# A nanobody on the strands of a DUF995 domain

The target is a DUF995 domain-containing protein from Paracoccaceae, and the binder is a 112-residue nanobody.

Target sequence: MRISFLAFLLTAATLAAAEETPVSTETFRAYAEGWTLYFEEDGEPFGAEAFRRDGTVTWKPEGGPCIDGVWGGDETGRICFLYPEAMACWRITRDGDGKIARMEDGSLEIRIVGRDRRPLVCGDEPAI

Starting nanobody: EVQLVESGGGLVQAGGSLRLSCVASGIIIENDNMAWYRQPPGNERDWVATIYETLTLYADSVKGRFTVSRDNAKNTLYLQMNSLEPEDTATYYCWDDDNEIWGQGTLVTVSS

In silico complex, binder last:
Amino acid sequence: MRISFLAFLLTAATLAAAEETPVSTETFRAYAEGWTLYFEEDGEPFGAEAFRRDGTVTWKPEGGPCIDGVWGGDETGRICFLYPEAMACWRITRDGDGKIARMEDGSLEIRIVGRDRRPLVCGDEPAI
Amino acid sequence: EVQLVESGGGLVQAGGSLRLSCVASGIIIENDNMAWYRQPPGNERDWVATIYETLTLYADSVKGRFTVSRDNAKNTLYLQMNSLEPEDTATYYCWDDDNEIWGQGTLVTVSS
């Protein structure tokens, strides 16, 4: 009776980690238009962005005032946001059931953690 | 040296039009986040319009009347101002956010 110990090394199946896949501009547009998207950085609330079908957006950073802007994307999946005194360009990937936005200059990574159809509430910010 | 130089300001009657130019030298503005600001006499500087690539954004007070654009071959930023009102009277400044430089300004006066 000959039993090889090498046969016991094959019983551990390693599950491959979920692979991130790129999200195209068109896929992101279909996901975001008409929605308010909610974002976290490292599990902490980062802000929310309301998307309108005319390409306008409203950004409300966590704890801050609303800021109006516009967005667009190109054929490569580069998604850019323009505000009065700021701009940011991002790439979106799908990570399992979630989505990750990475700023193109590598400085920031945030997660899309939910969406709803409610408009952002602006103009109730406390004075101080 | 690096400069932004505005031109095209002047005196115009209400309802008129002007086109402002901002010519850049010493830098290439093609991919820069560029803006127009204005400072009314005796007041703070106010944001007017911003352009990045093909995206444009306007202050509510000028939306539908003003158009920002860029000619990359001429390294020049433009502001087309239509339906001018006396409240548009200000010194207009070009701003390059990427290089953090201001132009010298050009005065626009809109009369009665």

Every structure and outcome here comes from computational prediction, and none has been tested in the laboratory. Residues are numbered sequentially along each chain, without an antibody numbering scheme.

The starting design lays its CDR2 across a largely nonpolar patch on the target's strands. Binder Y52 rests on target C80, L82, M87 and C89 and hydrogen-bonds to target R78, which also forms a salt bridge with binder E53. Binder L55 covers target V70, W71, C80 and L82, while binder L57 lies against target G69, L82, Y83 and P84.

Binder T50 touches target L82 and framework W47 touches target P84, and both hydrogen-bond to the P84 backbone. From CDR1, N33 reaches target M87. Each candidate is built on the current lead, the best design so far, and compared with it. All mutations are in the binder.

## CDR2 and the patch around target L82

The first candidate, I51L/Y52I/L55Y, is predicted to weaken binding greatly. It finds no reliable pose, so its new contacts cannot be read. I51 only grazes target L82 in the lead, but Y52I removes a ring and the hydroxyl that bonds to target R78, and L55Y puts a larger, partly polar group on the nonpolar patch. Any of these could contribute.

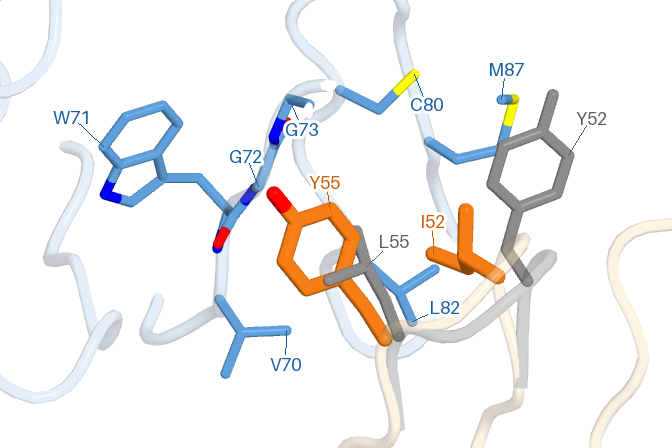
L55Y and Y52I, laid onto the earlier pose near target V70, W71, C80, L82 and M87, with old side chains gray, new ones orange and target residues blue. In every panel, a dashed line is a polar contact in that particular model; the text counts only contacts that most of the models share.

T50F/Y52W/L57Y also brings a large predicted loss of binding, again without a dependable pose. All the replaced residues touch target L82 in the lead, so enlarging them together may crowd that spot.

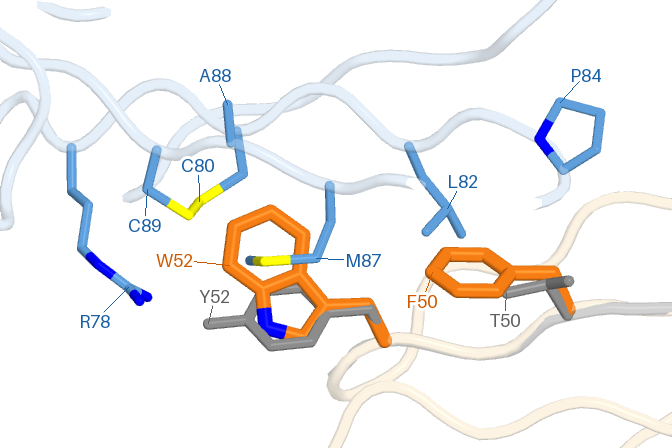
Y52W and T50F, laid onto the earlier pose beside target R78, C80, L82, P84 and M87.

With I51H/Y52I, predicted binding falls sharply and the nanobody has no settled position. Isoleucine keeps position 52 hydrophobic but has neither tyrosine's flat face nor its hydroxyl. Histidine at 51 might also disturb the loop, so the cause stays open.

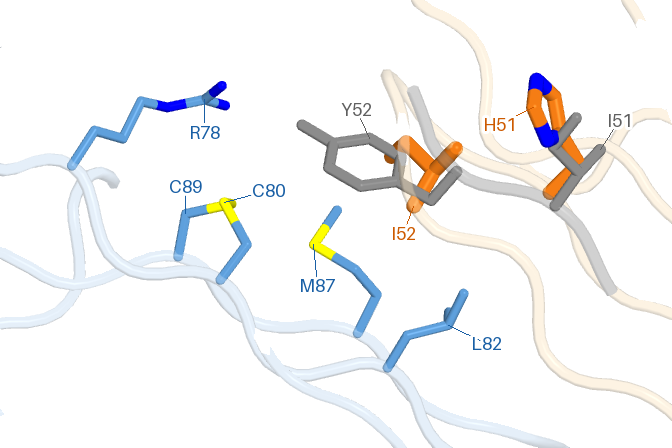
Y52I and I51H, with target R78, C80, L82, M87 and C89.

T50I/L55F/L57F is predicted to weaken binding severely, and no trustworthy complex emerges. It keeps Y52, but removes the T50 hydroxyl and swaps both leucines for rigid rings. Added hydrophobic bulk alone does not appear to suit this patch.

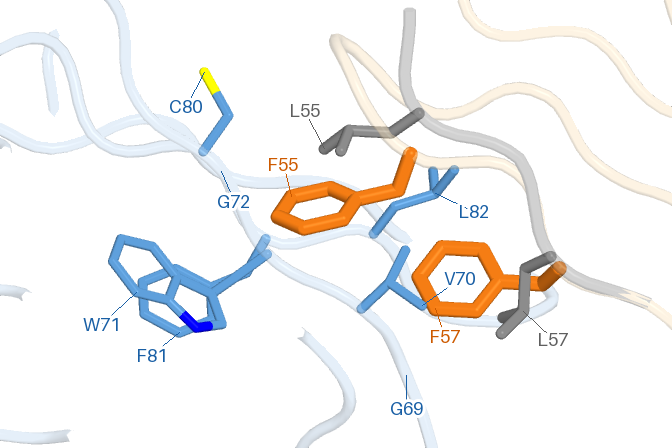
L57F and L55F, laid onto the earlier pose near target G69, V70, W71, C80 and L82.

L57G alone is enough to weaken predicted binding drastically. The leucine lies against target G69, L82, Y83 and P84, and without it the pose becomes uncertain. Glycine probably leaves a gap there and may loosen the binder's backbone too.

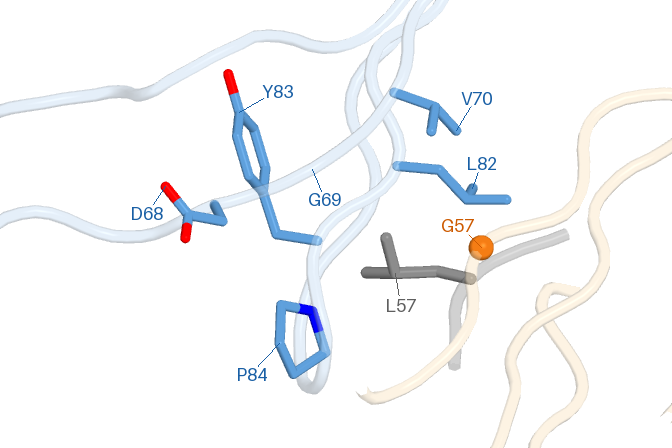
L57G, with target G69, V70, L82, Y83 and P84.

For N33S/T50F/L55D, the prediction is much weaker binding, with no clear pose. Aspartate brings a charge to where leucine covers target V70 and L82, which is usually costly. The shorter residue near target M87 and the ring at 50 could matter as well.

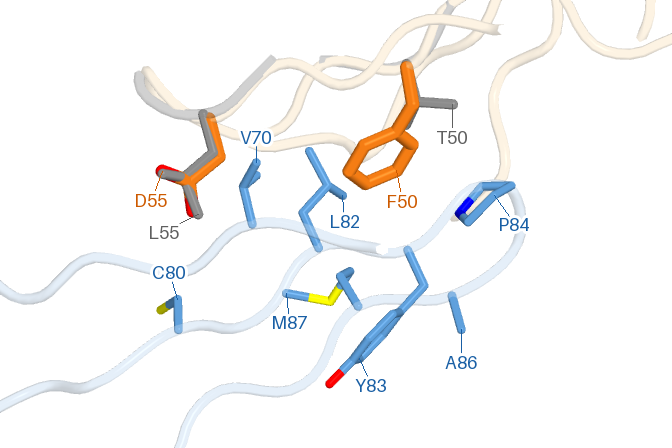
L55D and T50F, laid onto the earlier pose near target V70, C80, L82, P84 and M87.

## CDR1 and CDR2 between target M87 and P84

N33I/L57I is predicted to strengthen binding and becomes the current lead. I33 meets target M87 as asparagine did, and I57 keeps the leucine's partners, target G69, L82, Y83 and P84. A nonpolar neighbor may suit methionine better, or the branching at 57 may fit more snugly, but the unchanged contacts cannot say which. In this lead, framework Y37 also hydrogen-bonds to target E85.

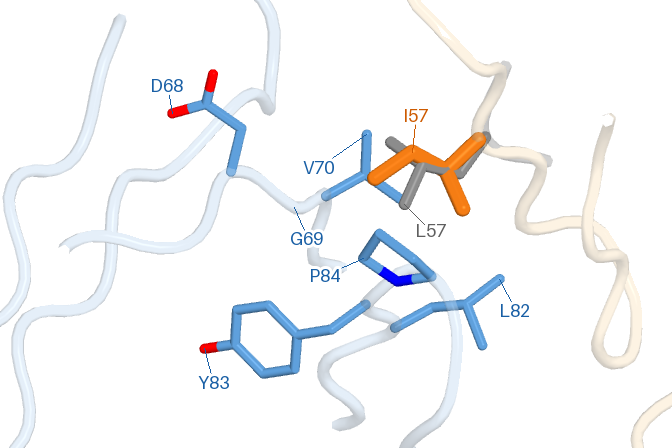
L57I, with target G69, V70, L82, Y83 and P84.

Y52N causes a steep drop in predicted binding and leaves no convincing pose. Asparagine can form hydrogen bonds, but it is probably too short to reach target R78 while covering L82, M87 and C89 as tyrosine does.

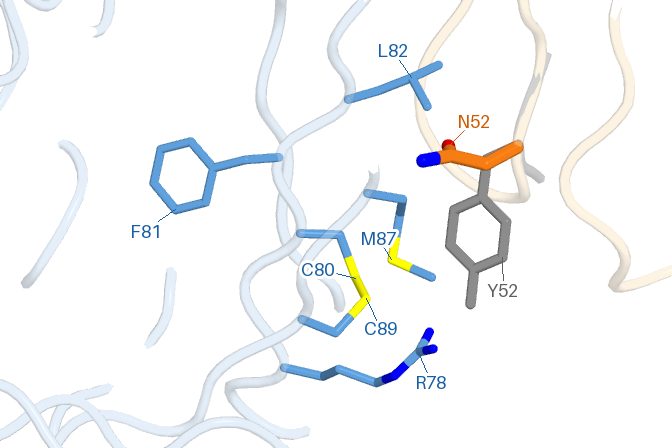
Y52N, laid onto the earlier pose among target R78, C80, L82, M87 and C89.

I57F is predicted to weaken binding. The nanobody shifts, and the ring lands on target V70, W71, C80, L82 and M87, away from Y83 and P84. Binder L55 gains target G73 and D74, but W47 trades target P84 for L82, and the hydrogen bonds from binder Y37 and T50 are lost. The ring seems too large for the isoleucine's seat.

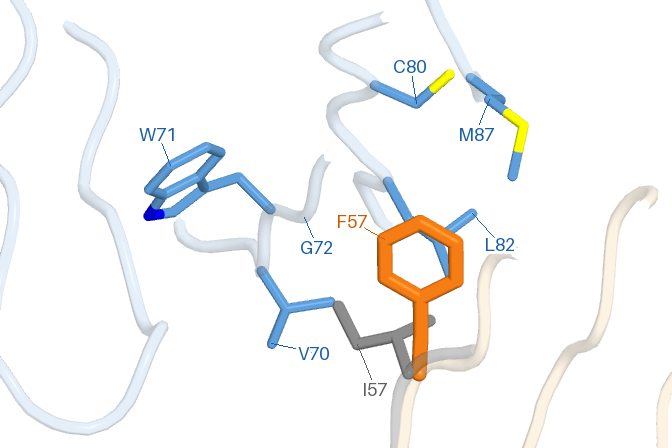
I57F, with the old binder laid onto the new pose, near target V70, W71, C80, L82 and M87.

Under Y52H, binding is expected to be far weaker. Histidine still touches target L82 and M87, but loses C89 and the hydrogen bond to R78. A ring alone is apparently insufficient, and tyrosine's reach is likely part of its value.

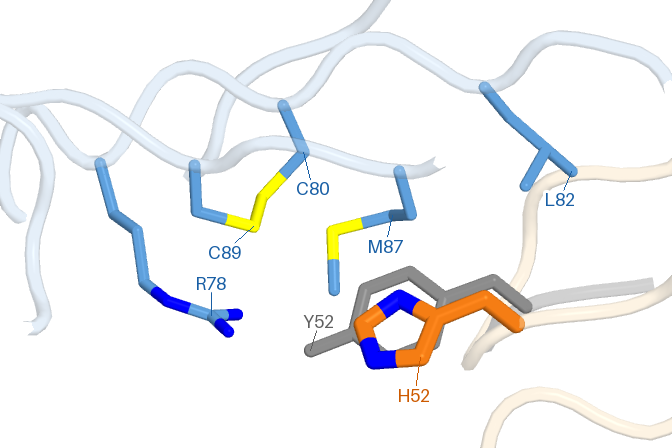
Y52H, with target R78, C80, L82, M87 and C89.

L55W lowers predicted binding. In a shifted pose, the tryptophan lies on target W71 and G72 and hydrogen-bonds to the W71 backbone, leaving V70, C80 and L82. New contacts form, including a bond from the binder N31 backbone to target R78. They apparently fail to offset the loss of the Y37 and T50 hydrogen bonds and of Y52's contact with target M87.

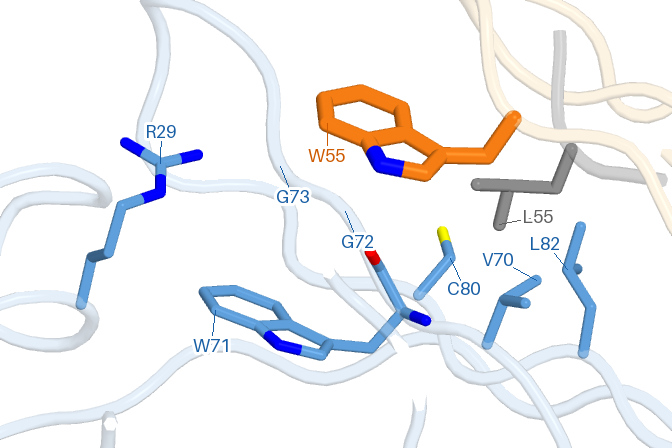
L55W, with target V70, W71, G72, C80 and L82.

I33W/Y52W/I57L is also predicted to weaken binding. W33 adds target L82, W52 covers target C80, L82, M87 and C89, and the restored L57 keeps the same partners. However, position 52 no longer bonds to target R78, and the Y37 and T50 hydrogen bonds disappear. Broader coverage may be coming at the expense of polar fit.

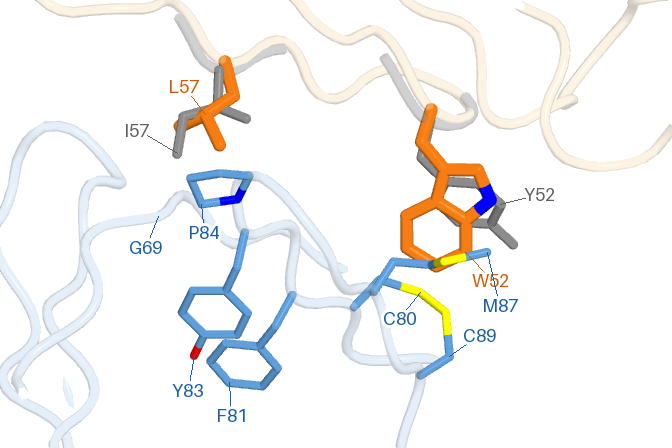
I57L and Y52W, with target G69, C80, Y83, P84, M87 and C89.

## The rim from target R78 to E85

I33S leaves predicted binding essentially unchanged, and the lead keeps I33. Serine gives up target M87 and only brushes L82. In this design, the contact between position 33 and the methionine seems dispensable.

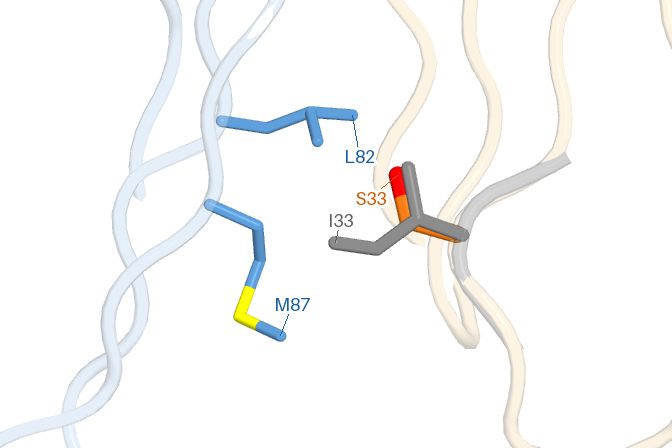
I33S, with target L82 and M87.

I33V/I57G/E100K is predicted to weaken binding substantially, and no pose is well supported. Binder E100, in CDR3, has no stable target contact in the lead, and position 33 has just tolerated a smaller residue. Glycine at 57 is the likeliest cause, given its earlier effect alone.

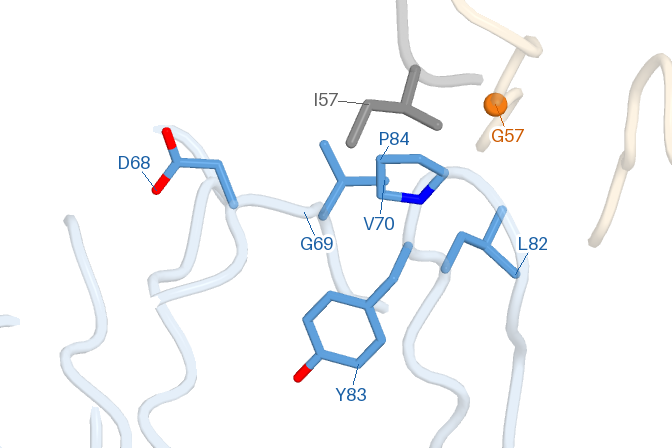
I57G, with target G69, V70, L82, Y83 and P84.

Predicted binding drops heavily with Y52Q/E53L, which has no reliable pose. The pair removes the tyrosine's ring and hydrogen bond along with the glutamate's salt bridge to target R78. Replacing Y52 alone is already very costly, so this says little about leucine at 53.

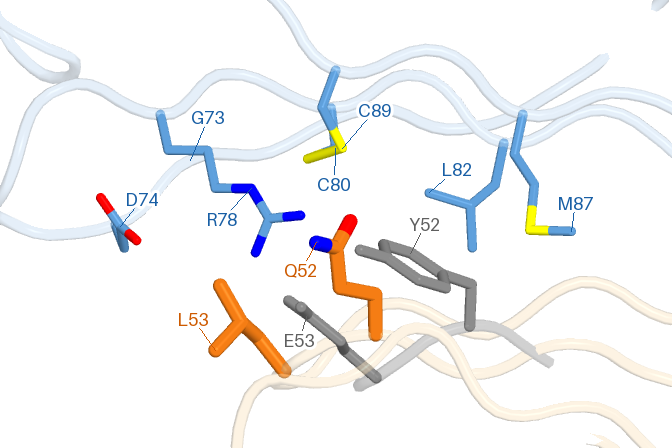
Y52Q and E53L, with target G73, D74, R78, C80, L82 and M87.

D97V is predicted to strengthen binding and is carried forward as the current lead. The CDR3 aspartate makes no lasting target contact, whereas valine rests against target E85. Removing a negative charge near that glutamate plausibly relieves repulsion. Binder I33 also gains target A86, although L55 loses target W71 and I57 loses target P84.

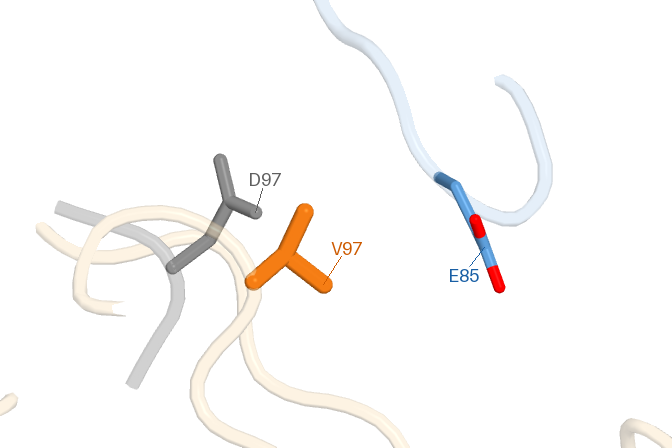
D97V, with target E85.

L55V weakens predicted binding by a wide margin. Leucine spans target V70, C80 and L82, while valine retains only L82. With the rest of the loop unchanged, the shorter, branched side chain seems unable to bridge the patch.

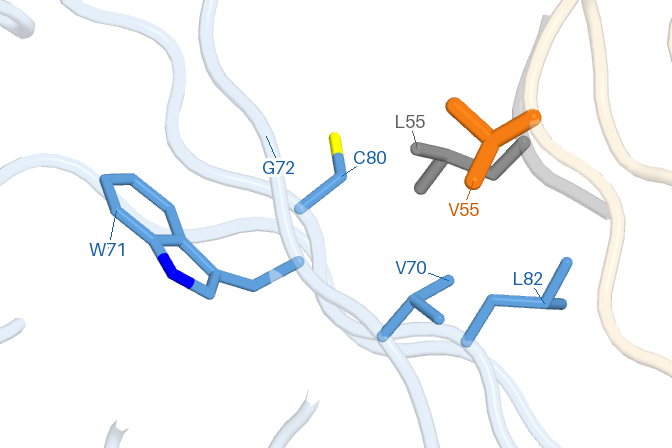
L55V, with target V70, W71, G72, C80 and L82.

The reversion I33N is predicted to weaken binding. Asparagine keeps target M87 but loses A86, and new contacts from binder Y52 to target C89 and from L55 to target W71 do not compensate. Isoleucine is thus favored over asparagine here, though serine's neutral result in the previous lead argues against a strict need for a hydrophobe.

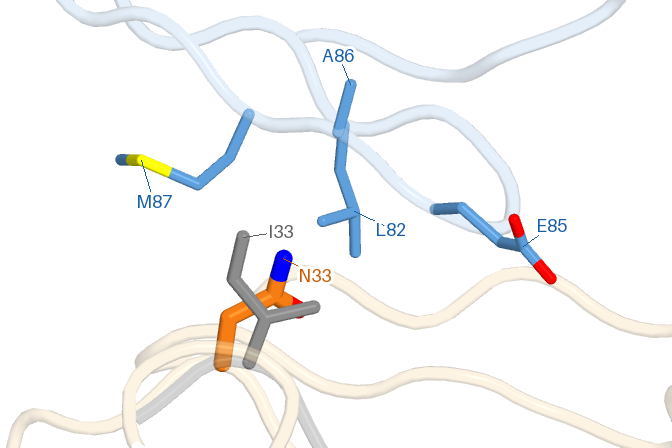
I33N, with target L82, E85, A86 and M87.

E53L/L55A/V97M is predicted to strengthen binding and becomes the current lead. The pose shifts: L53 lies on target G73 and D74 in place of the salt bridge to R78, A55 touches only target V70, and M97 meets target M87 where valine met E85. Binder I33 leaves target A86 and extends over C80 and L82, and the binder N31 backbone bonds to target R78.

The Y37 and T50 hydrogen bonds are lost, as in several weaker candidates, so they are not essential in every pose. Alanine may be acceptable where valine was not because I33 now covers the patch that L55 vacates. None of these mutations is tested alone, so the gain belongs to the set.

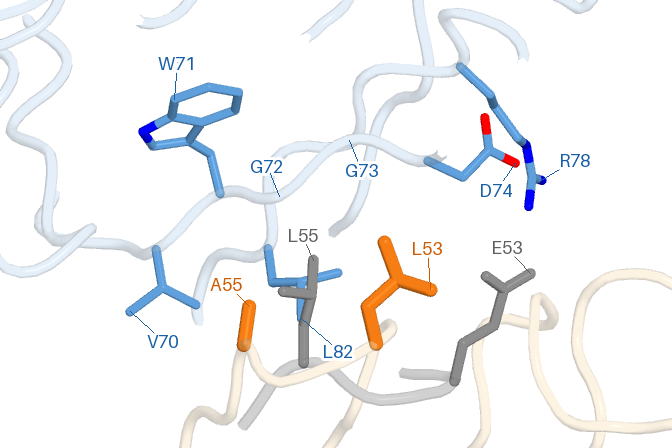
L55A and E53L, with target V70, G73, D74, R78 and L82.

## What the target asks of a binder

The best design overall carries N33I/E53L/L55A/L57I/D97M. It has a confidently modelled interface and is predicted to bind far more strongly than the start.

Final nanobody: EVQLVESGGGLVQAGGSLRLSCVASGIIIENDIMAWYRQPPGNERDWVATIYLTATIYADSVKGRFTVSRDNAKNTLYLQMNSLEPEDTATYYCWDMDNEIWGQGTLVTVSS

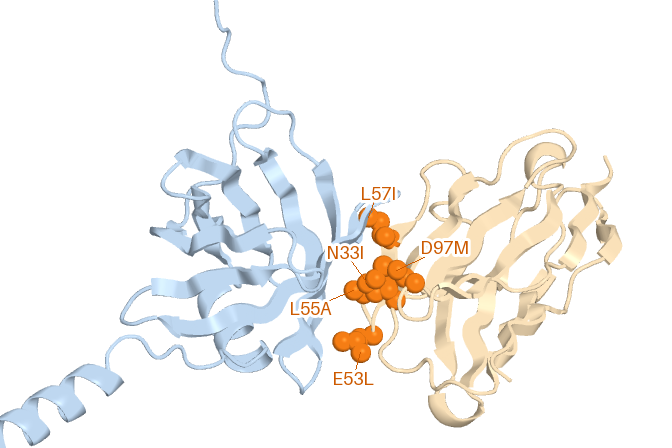
The whole final complex, with the target pale blue, the binder pale orange and the side chains that differ from the start as orange spheres.

The predictions favor well-fitted nonpolar cover over target C80, L82 and M87, supplied by binder I33, T50, Y52, I57 and M97, with W47 against target P84 and E85. Tyrosine is the preferred residue at 52, where every replacement, alone or combined, lowers predicted binding. Position 57 favors a medium aliphatic side chain, isoleucine or leucine, over glycine or a ring.

Position 97 does better uncharged than as aspartate, and position 33 is more forgiving, with isoleucine ahead of asparagine. Position 55 depends on its neighbors: leucine suits the original pose, while alanine is supported only alongside L53 and M97.

Target R78 keeps polar partners, though they change. In the final model it forms a salt bridge with binder D98 and a hydrogen bond with the binder N31 backbone, while its own backbone bonds to binder Y52. Overall, the predictions argue against crowding CDR2 with extra aromatic rings, shrinking positions 52 or 57, and placing an acidic side chain at 97 near target E85.